The starting design was a 67-residue minibinder, two helices followed by a C-terminal loop, set against a GNAT family acetyltransferase from the Terrabacteria group.

Target: MQIITYQEKYKQQIIDLILGIQNNEAKINLSLEEQPDLLDIPTCYEKDGGEFWLAVEGDTLIGTLALMNKGNGNAVLKKGFVRADYRKQGILGKLYATLQEFAKEQGLTTFVFDTPSVATNCHSFFEKRGYRRITKYELPFPYEYPDRDSYLYMIQQ

Starting design: MSKEEYEEWAERRKKELAKEIEEAFRQIAEAKARGASEEEIRRLKERLHELHKAYWPLIDIDGEIIY

Here is the predicted structure of the unmutated complex.
């Protein structure tokens, strides 16, 4: 397994993995239409100094994690997913470590993300890494997210 | 309850809840289409939330951000 940055040849696998986890596993009914960033990852993530990482085994996509650069040292975590048959193997932790190295090089020190209130494994994963739950009034920069019974998390390092 | 008995129960319960969640989404979409009140939409969304609360402990999702 290796961690790489986005390549166009993985685009359809990325869409299939993410929508499959969101809708076939988690049953949150989230359309591709509601996630136009998946249709243009270079523009939505890389153009402004963010990045979209892939965990791959050969030509097969296993996982994703992405970072949007919001300026002034601020960033948003997005699209953290691991294929069902590769879970419990530390893959999300490896993706996150790669993201942290990038963020350090870019001077990004404040990370925010939103996640469903029922996603308790996500809450635990990030709380163990020093994230705290915040209200929308604690956001240090404008961040628009869908209100689908979500929690916000933040770390400043 | 044995580990095997729990796993069989959990898989059956997960399938039942998945069907109810799909129906809850259909009910919300239908209510919006007929112009239902904000109170009715809120009650339907609260039911969906309760179904999700029962469902998520039964699925094997790790630290995924989901969004």

The binder's helices lay against target residues 25 to 29, with helix 2 also reaching V118, A119 and D149. Its loop ran past target R87 and K88 and paired backbone to backbone with K79 and G80. All structures and outcomes here came from computational prediction, not from experiment. Each variant was compared with the template, the best design up to that point, whose role first fell to the starting design.

## Variant 1: I65E

The loop replacement I65E was predicted to bind worse. Isoleucine had packed against target L77, G80 and F126. Glutamate kept the backbone hydrogen bond to G80 but packed on F81 instead, and the bond to T115 disappeared. The binder's neighbouring E64 salt bridge and Y67 backbone pairing went too. A charge probably suited this hydrophobic site poorly.

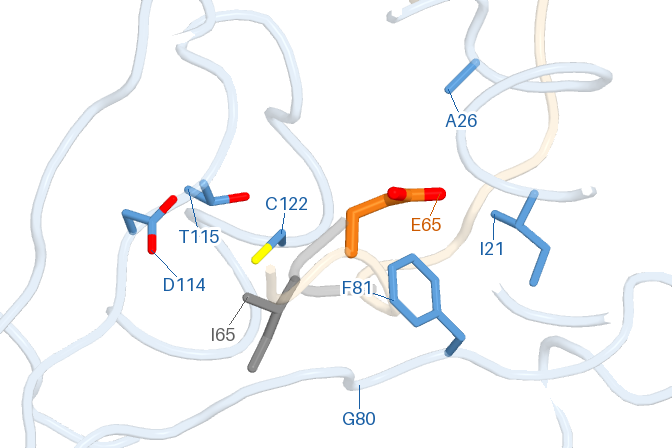
I65E near target G80, F81 and T115, with the old side chain gray, the new one orange and target residues blue. These views use one predicted model apiece and draw its polar contacts as dashes; the text counts only contacts that most of the models share.

## Variant 2: A18F and I66V

With A18F in helix 1 and I66V in the loop, predicted binding was far worse. Phenylalanine packed on target K27, which alanine had only grazed. Valine still met target P116 but lacked isoleucine's backbone hydrogen bond to Q22. Either replacement could have been responsible.

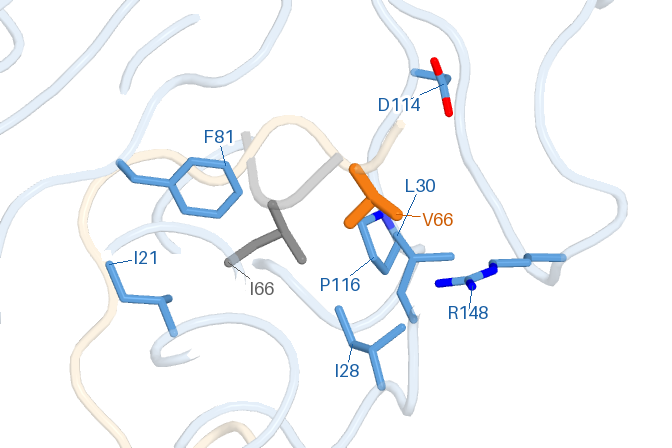
I66V among target I21, I28, F81 and P116.

## Variant 3: G63D and Y67E

Two loop replacements, G63D and Y67E, gave much worse predicted binding. Aspartate packed on target L92, bringing charge into largely nonpolar surroundings. Glutamate gave up tyrosine's packing on target L30 and D114 and sat close to the like charge of D114. Both changes looked unfavorable, though their effects were not separated.

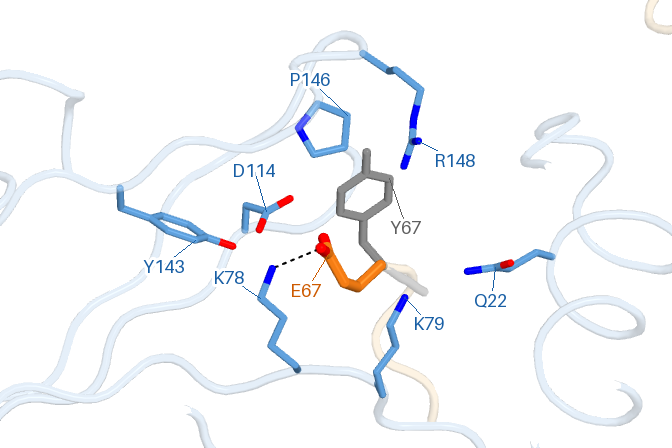
Y67E near target K79, D114 and R148.

## Variant 4: E22D and I65V

Pairing E22D in helix 1 with I65V in the loop was predicted to weaken binding. Aspartate preserved the salt bridge to target K27. Valine, like glutamate before it, lost target L77, F126 and T115 and touched F81 instead. This suggested it was too short for the site, although E22D may have contributed.

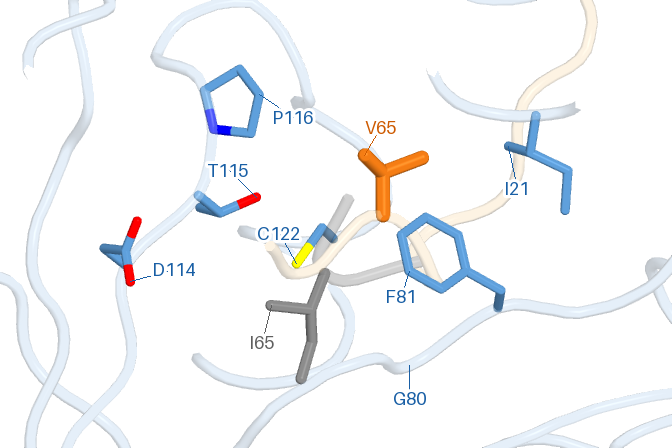
I65V beside target G80, F81 and T115.

## Variant 5: I66D

I66D, in the loop, was predicted to bind far worse. Packing on target P116 and the backbone bond to Q22 vanished, leaving aspartate only glancing contacts. Binder I59 gained target A26, but binder E64, I65 and Y67 each lost an interaction. Placing a short, charged side chain here apparently unsettled much of the loop.

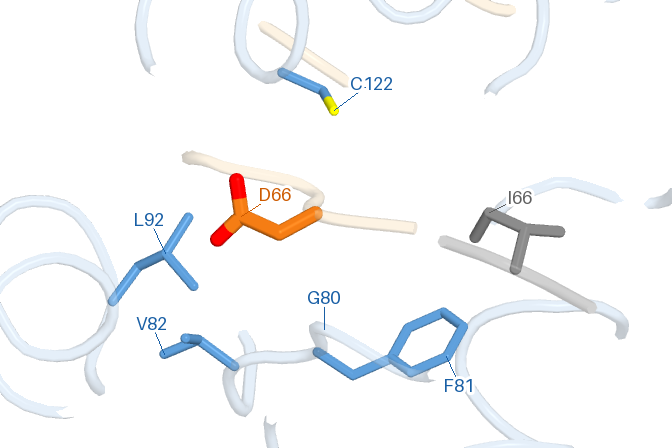
I66D near target G80, F81 and C122, with the old binder laid onto the new pose.

## Variant 6: Y67F

Removing the hydroxyl from the last residue with Y67F made predicted binding worse. Tyrosine had packed on target L30 and D114 and paired with the K79 backbone, whereas phenylalanine merely brushed its surroundings. Binder E64 also lost its salt bridge. No hydrogen bond from the hydroxyl had been evident, so the contacts did not explain why it mattered.

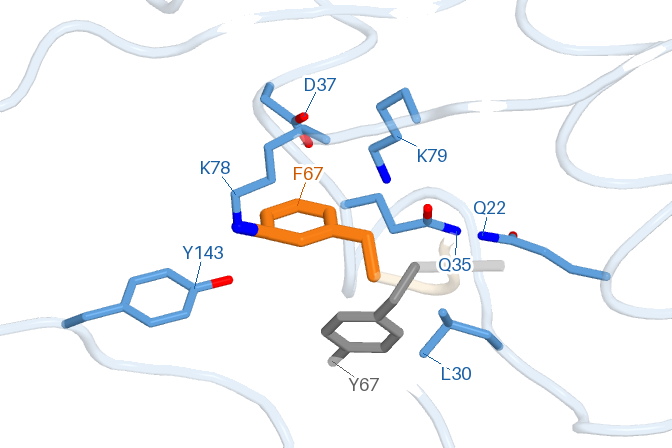
Y67F near target L30, K78, K79 and Y143.

## Variant 7: E50R and G63V

The variant carrying E50R in helix 2 and G63V in the loop was predicted to bind better. Neither residue at position 50 held a lasting target contact. Valine packed on target L92, N121 and F125, which glycine had scarcely reached, and binder D62 gained packing on target K88. Filling that space with a nonpolar group was the likelier cause, though it was not tested alone. Both replacements entered the template.

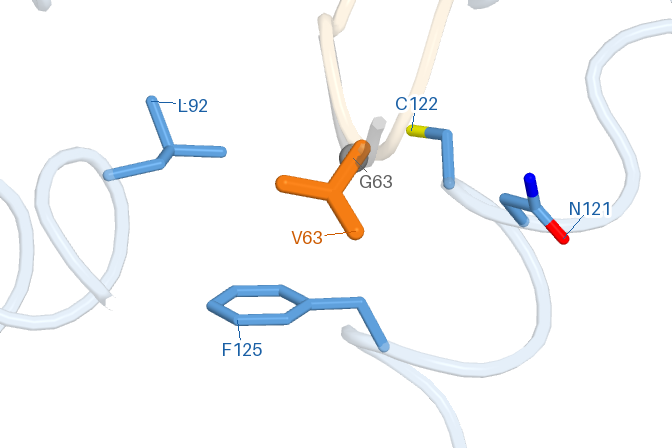
G63V among target L92, N121, C122 and F125.

## Variant 8: E64L

Predicted binding worsened with the loop replacement E64L. Glutamate had formed a salt bridge with target R87, hydrogen-bonded to the V82 backbone and packed on G80 and F81. Leucine could supply neither polar interaction and met target C122 instead, while binder V63 lost target N121 and F125. The carboxylate probably helped position the loop.

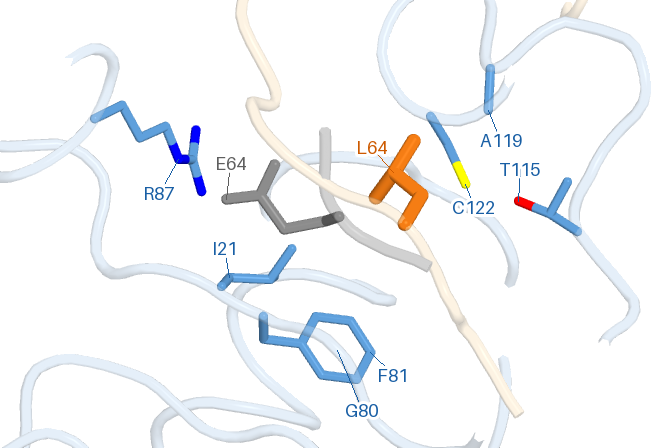
E64L near target G80, F81, R87 and C122.

## Variant 9: H49F and Y67W

H49F in helix 2, together with Y67W at the loop's end, was predicted to bind much worse. Phenylalanine still touched target D149 but could not keep histidine's hydrogen bond. In this template, tyrosine had packed on target I28, L30, D114 to P116 and R148. Tryptophan retained only L30, turned toward E34, Y145 and P146, and lost the backbone bond to K79. The larger ring may not have fitted, but the blame could not be divided.

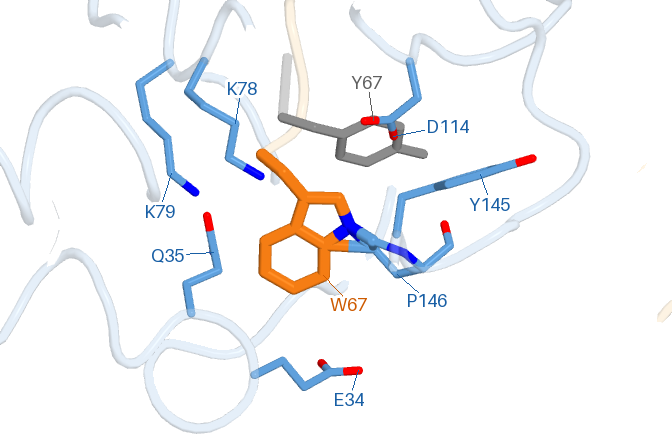
Y67W near target E34, D114, Y145 and P146.

## Variant 10: E22F

The helix 1 replacement E22F was predicted to bind worse. Glutamate's salt bridge to target K27 was gone, and phenylalanine found no stable contact in return. Binder D62 also lost its packing on target K88. Position 22 seemed to contribute through charge.

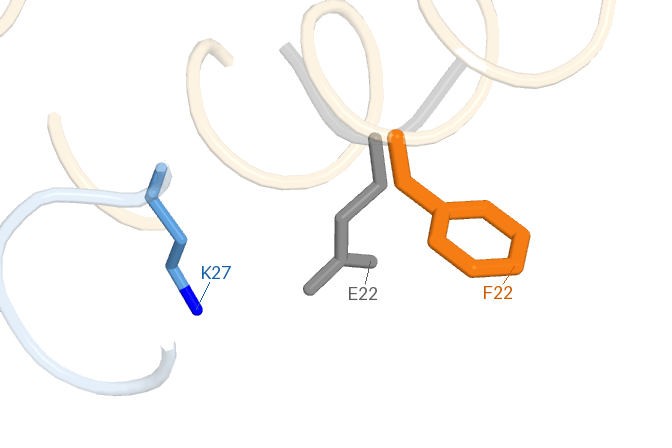
E22F and target K27.

## Variant 11: I21F and D60L

Combining I21F in helix 1 with D60L in the loop left predicted binding far worse. Phenylalanine packed on target K27 as isoleucine had, but nearby binder E22 lost its salt bridge and binder F25 lost target I28. Leucine kept the backbone bond to target R87 while forfeiting the salt bridge to K88. Crowding in the helix, lost charge pairing in the loop, or both could have been at work.

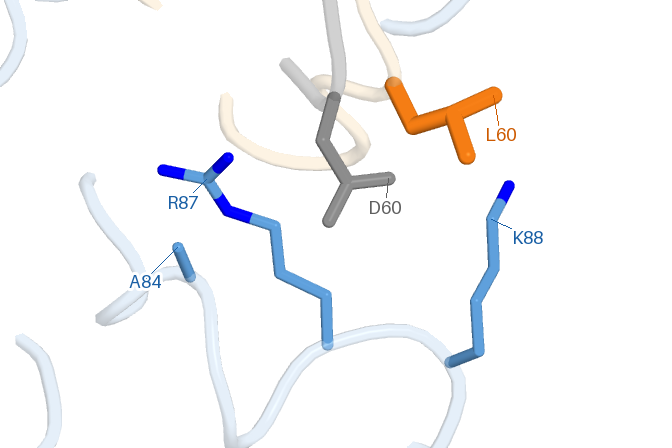
D60L beside target A84, R87 and K88.

## Variant 12: A18N and E64N

A large drop in predicted binding followed A18N in helix 1 and E64N in the loop. Asparagine 18 packed on target K27 more closely than alanine had. Asparagine 64 kept target F81 and gained a backbone bond to T115, but lost R87 and V82. That echoed E64L, although both variants with a larger residue 18 had also fared poorly.

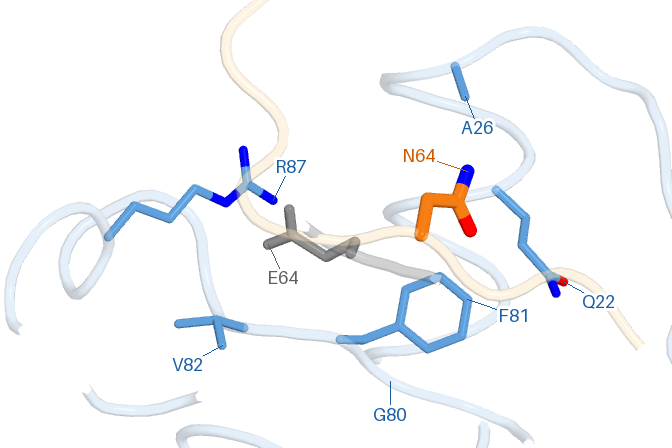
E64N near target F81, V82 and R87.

## Variant 13: I66M

I66M, in the loop, was predicted to bind better. Methionine kept the packing on target P116 and the backbone bond to Q22, and added packing on target I21, Q22, A26, I28 and F81. Binder W56 gained a hydrogen bond to the target's A26 backbone. The longer, flexible side chain appeared to fill a mostly hydrophobic pocket more completely than isoleucine, valine or aspartate. It was carried into the template.

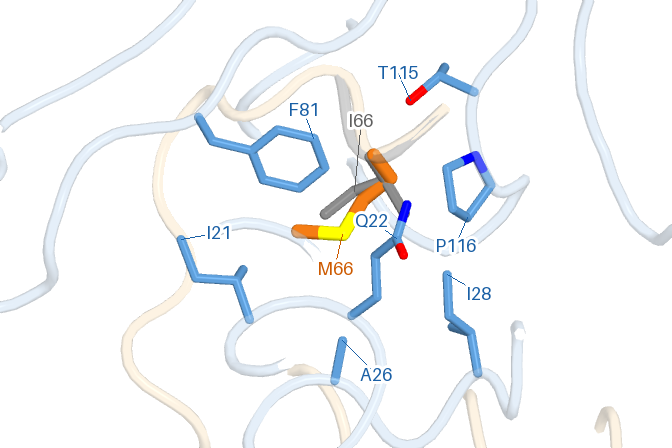
I66M among target I21, Q22, A26, I28, F81 and P116.

## Variant 14: Y55S and D62Q

With Y55S in helix 2 and D62Q in the loop, the design was predicted to bind far worse. Tyrosine had packed on target A26 and K27 and bonded to the E25 backbone, while aspartate had lain against the basic R87 and K88. The variant could not be placed reliably on the target, so its contacts were unknown. Losing the ring or the charge might each have mattered.

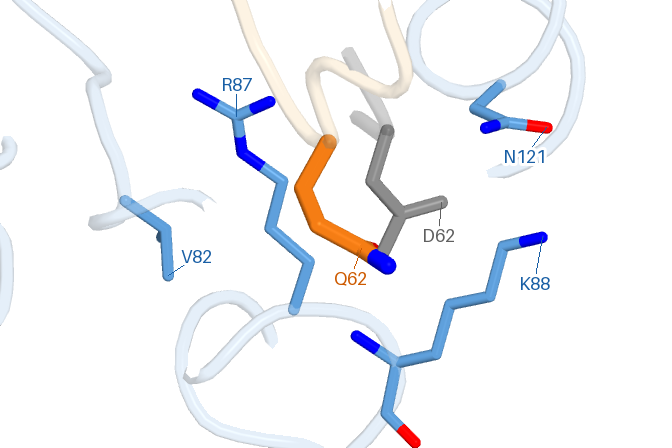
D62Q near target R87 and K88.

## Variant 15: E22R

Reversing a helix 1 charge with E22R worsened predicted binding. The salt bridge to target K27 gave way to positive charges close together. Taken with E22F, this supported an acidic residue at this position.

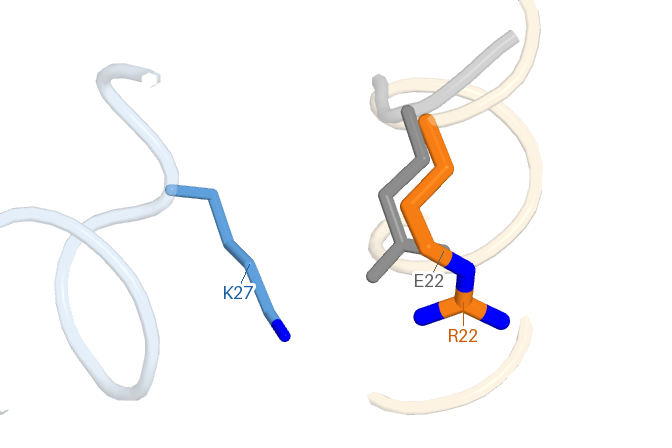
E22R and target K27.

## Variant 16: K45Y

K45Y, in helix 2, was predicted to bind about as well as the template. Lysine's salt bridge to target D147 disappeared, and tyrosine made no persistent contact. That bridge evidently added little, perhaps because it was peripheral. The replacement was not kept.

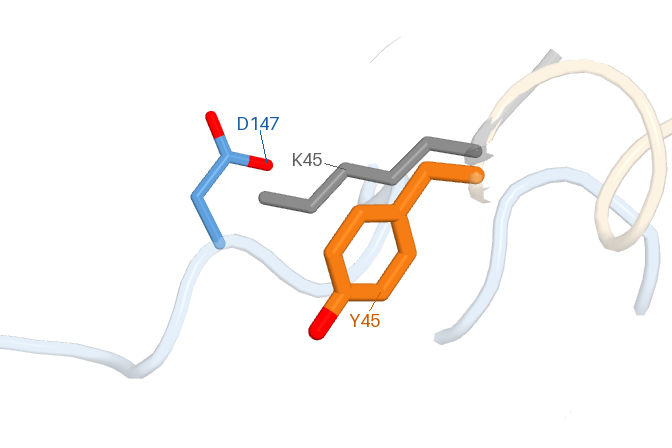
K45Y and target D147.

## Variant 17: H52V

The helix 2 replacement H52V was predicted to bind worse. Histidine's hydrogen bond to the target's K27 backbone was traded for packing on V118. Binder W56 switched its hydrogen bond from target A26 to V118, while binder I21 lost target K27 and binder M66 lost target A26. Histidine may have held the helices against this stretch of the target.

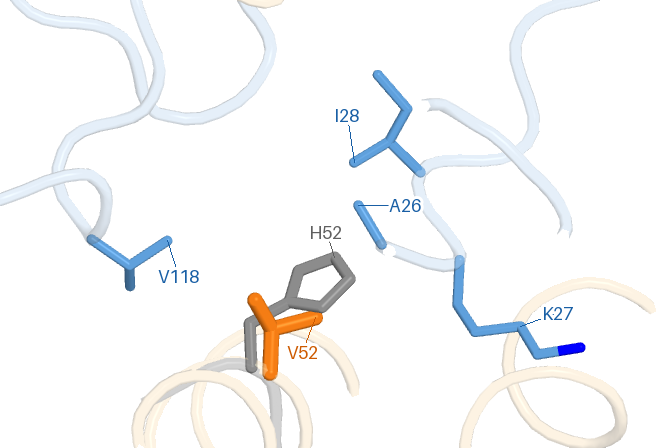
H52V near target A26, K27, I28 and V118.

## Variant 18: H49Y and Y55F

Two helix 2 replacements, H49Y and Y55F, left predicted binding essentially unchanged. Tyrosine 49 lost the hydrogen bond to target D149 but packed on it and on V118. Phenylalanine 55 lost the bond to target E25 while retaining A26 and K27. Both bonds seemed dispensable, unless new packing offset their loss. The template stayed as it was.

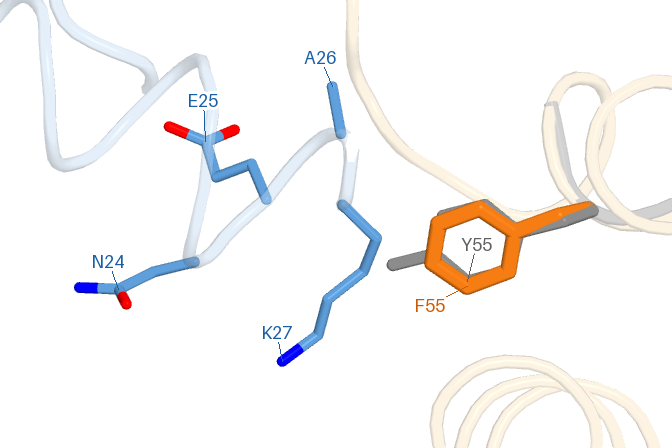
Y55F beside target E25, A26 and K27.

## Variant 19: I65L

The loop replacement I65L made little difference to predicted binding. Leucine preserved isoleucine's packing and backbone bonds and added target K78 and F113. Binder Y67 gained a hydrogen bond to target S150, but binder M66 lost packing on target Q22 and A26, and binder W56 lost its bond to A26. Gains and losses may have balanced, and leucine was not adopted.

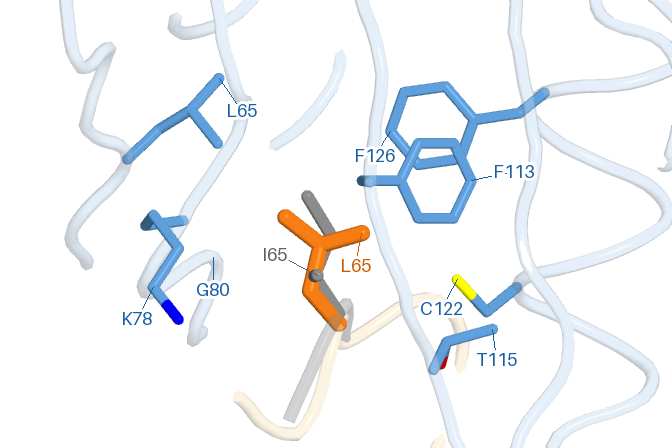
I65L among target K78, G80, F113 and F126.

## What the predictions favored

The best design was variant 13, carrying E50R, G63V and I66M. It had a confidently modelled interface and was predicted to bind better than the start.

Final design: MSKEEYEEWAERRKKELAKEIEEAFRQIAEAKARGASEEEIRRLKERLHRLHKAYWPLIDIDVEIMY

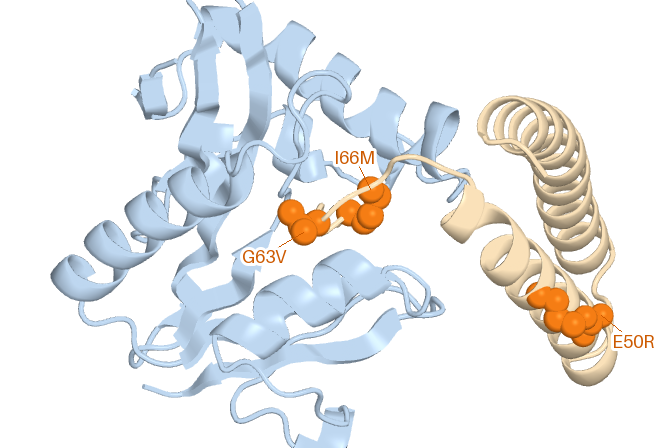
The final complex, with the target pale blue, the binder pale orange and the side chains that differ from the start as orange spheres.

The predictions favored a closely fitted C-terminal loop. Binder position 65 suited isoleucine or leucine against target L77 and F126, and position 66 suited methionine reaching target I21, I28 and F81. Valine at binder position 63 probably helped by covering target L92 and F125. Binder position 64 did best as glutamate, paired with target R87, and position 67 as tyrosine, for which even phenylalanine was a poorer substitute.

On the helices, the predictions favored an acid at binder position 22 facing target K27, histidine at 52 bonding to that lysine's backbone, and probably an aromatic ring at 55. Binder positions 45 and 49 appeared more tolerant. They argued against acidic side chains at binder positions 65 and 66 and against removing the charges at 22 and 64. With less certainty, since these came in pairs, they also disfavored acids at 63 and 67, valine at 65 or 66, and added bulk at 18, 21 or 67.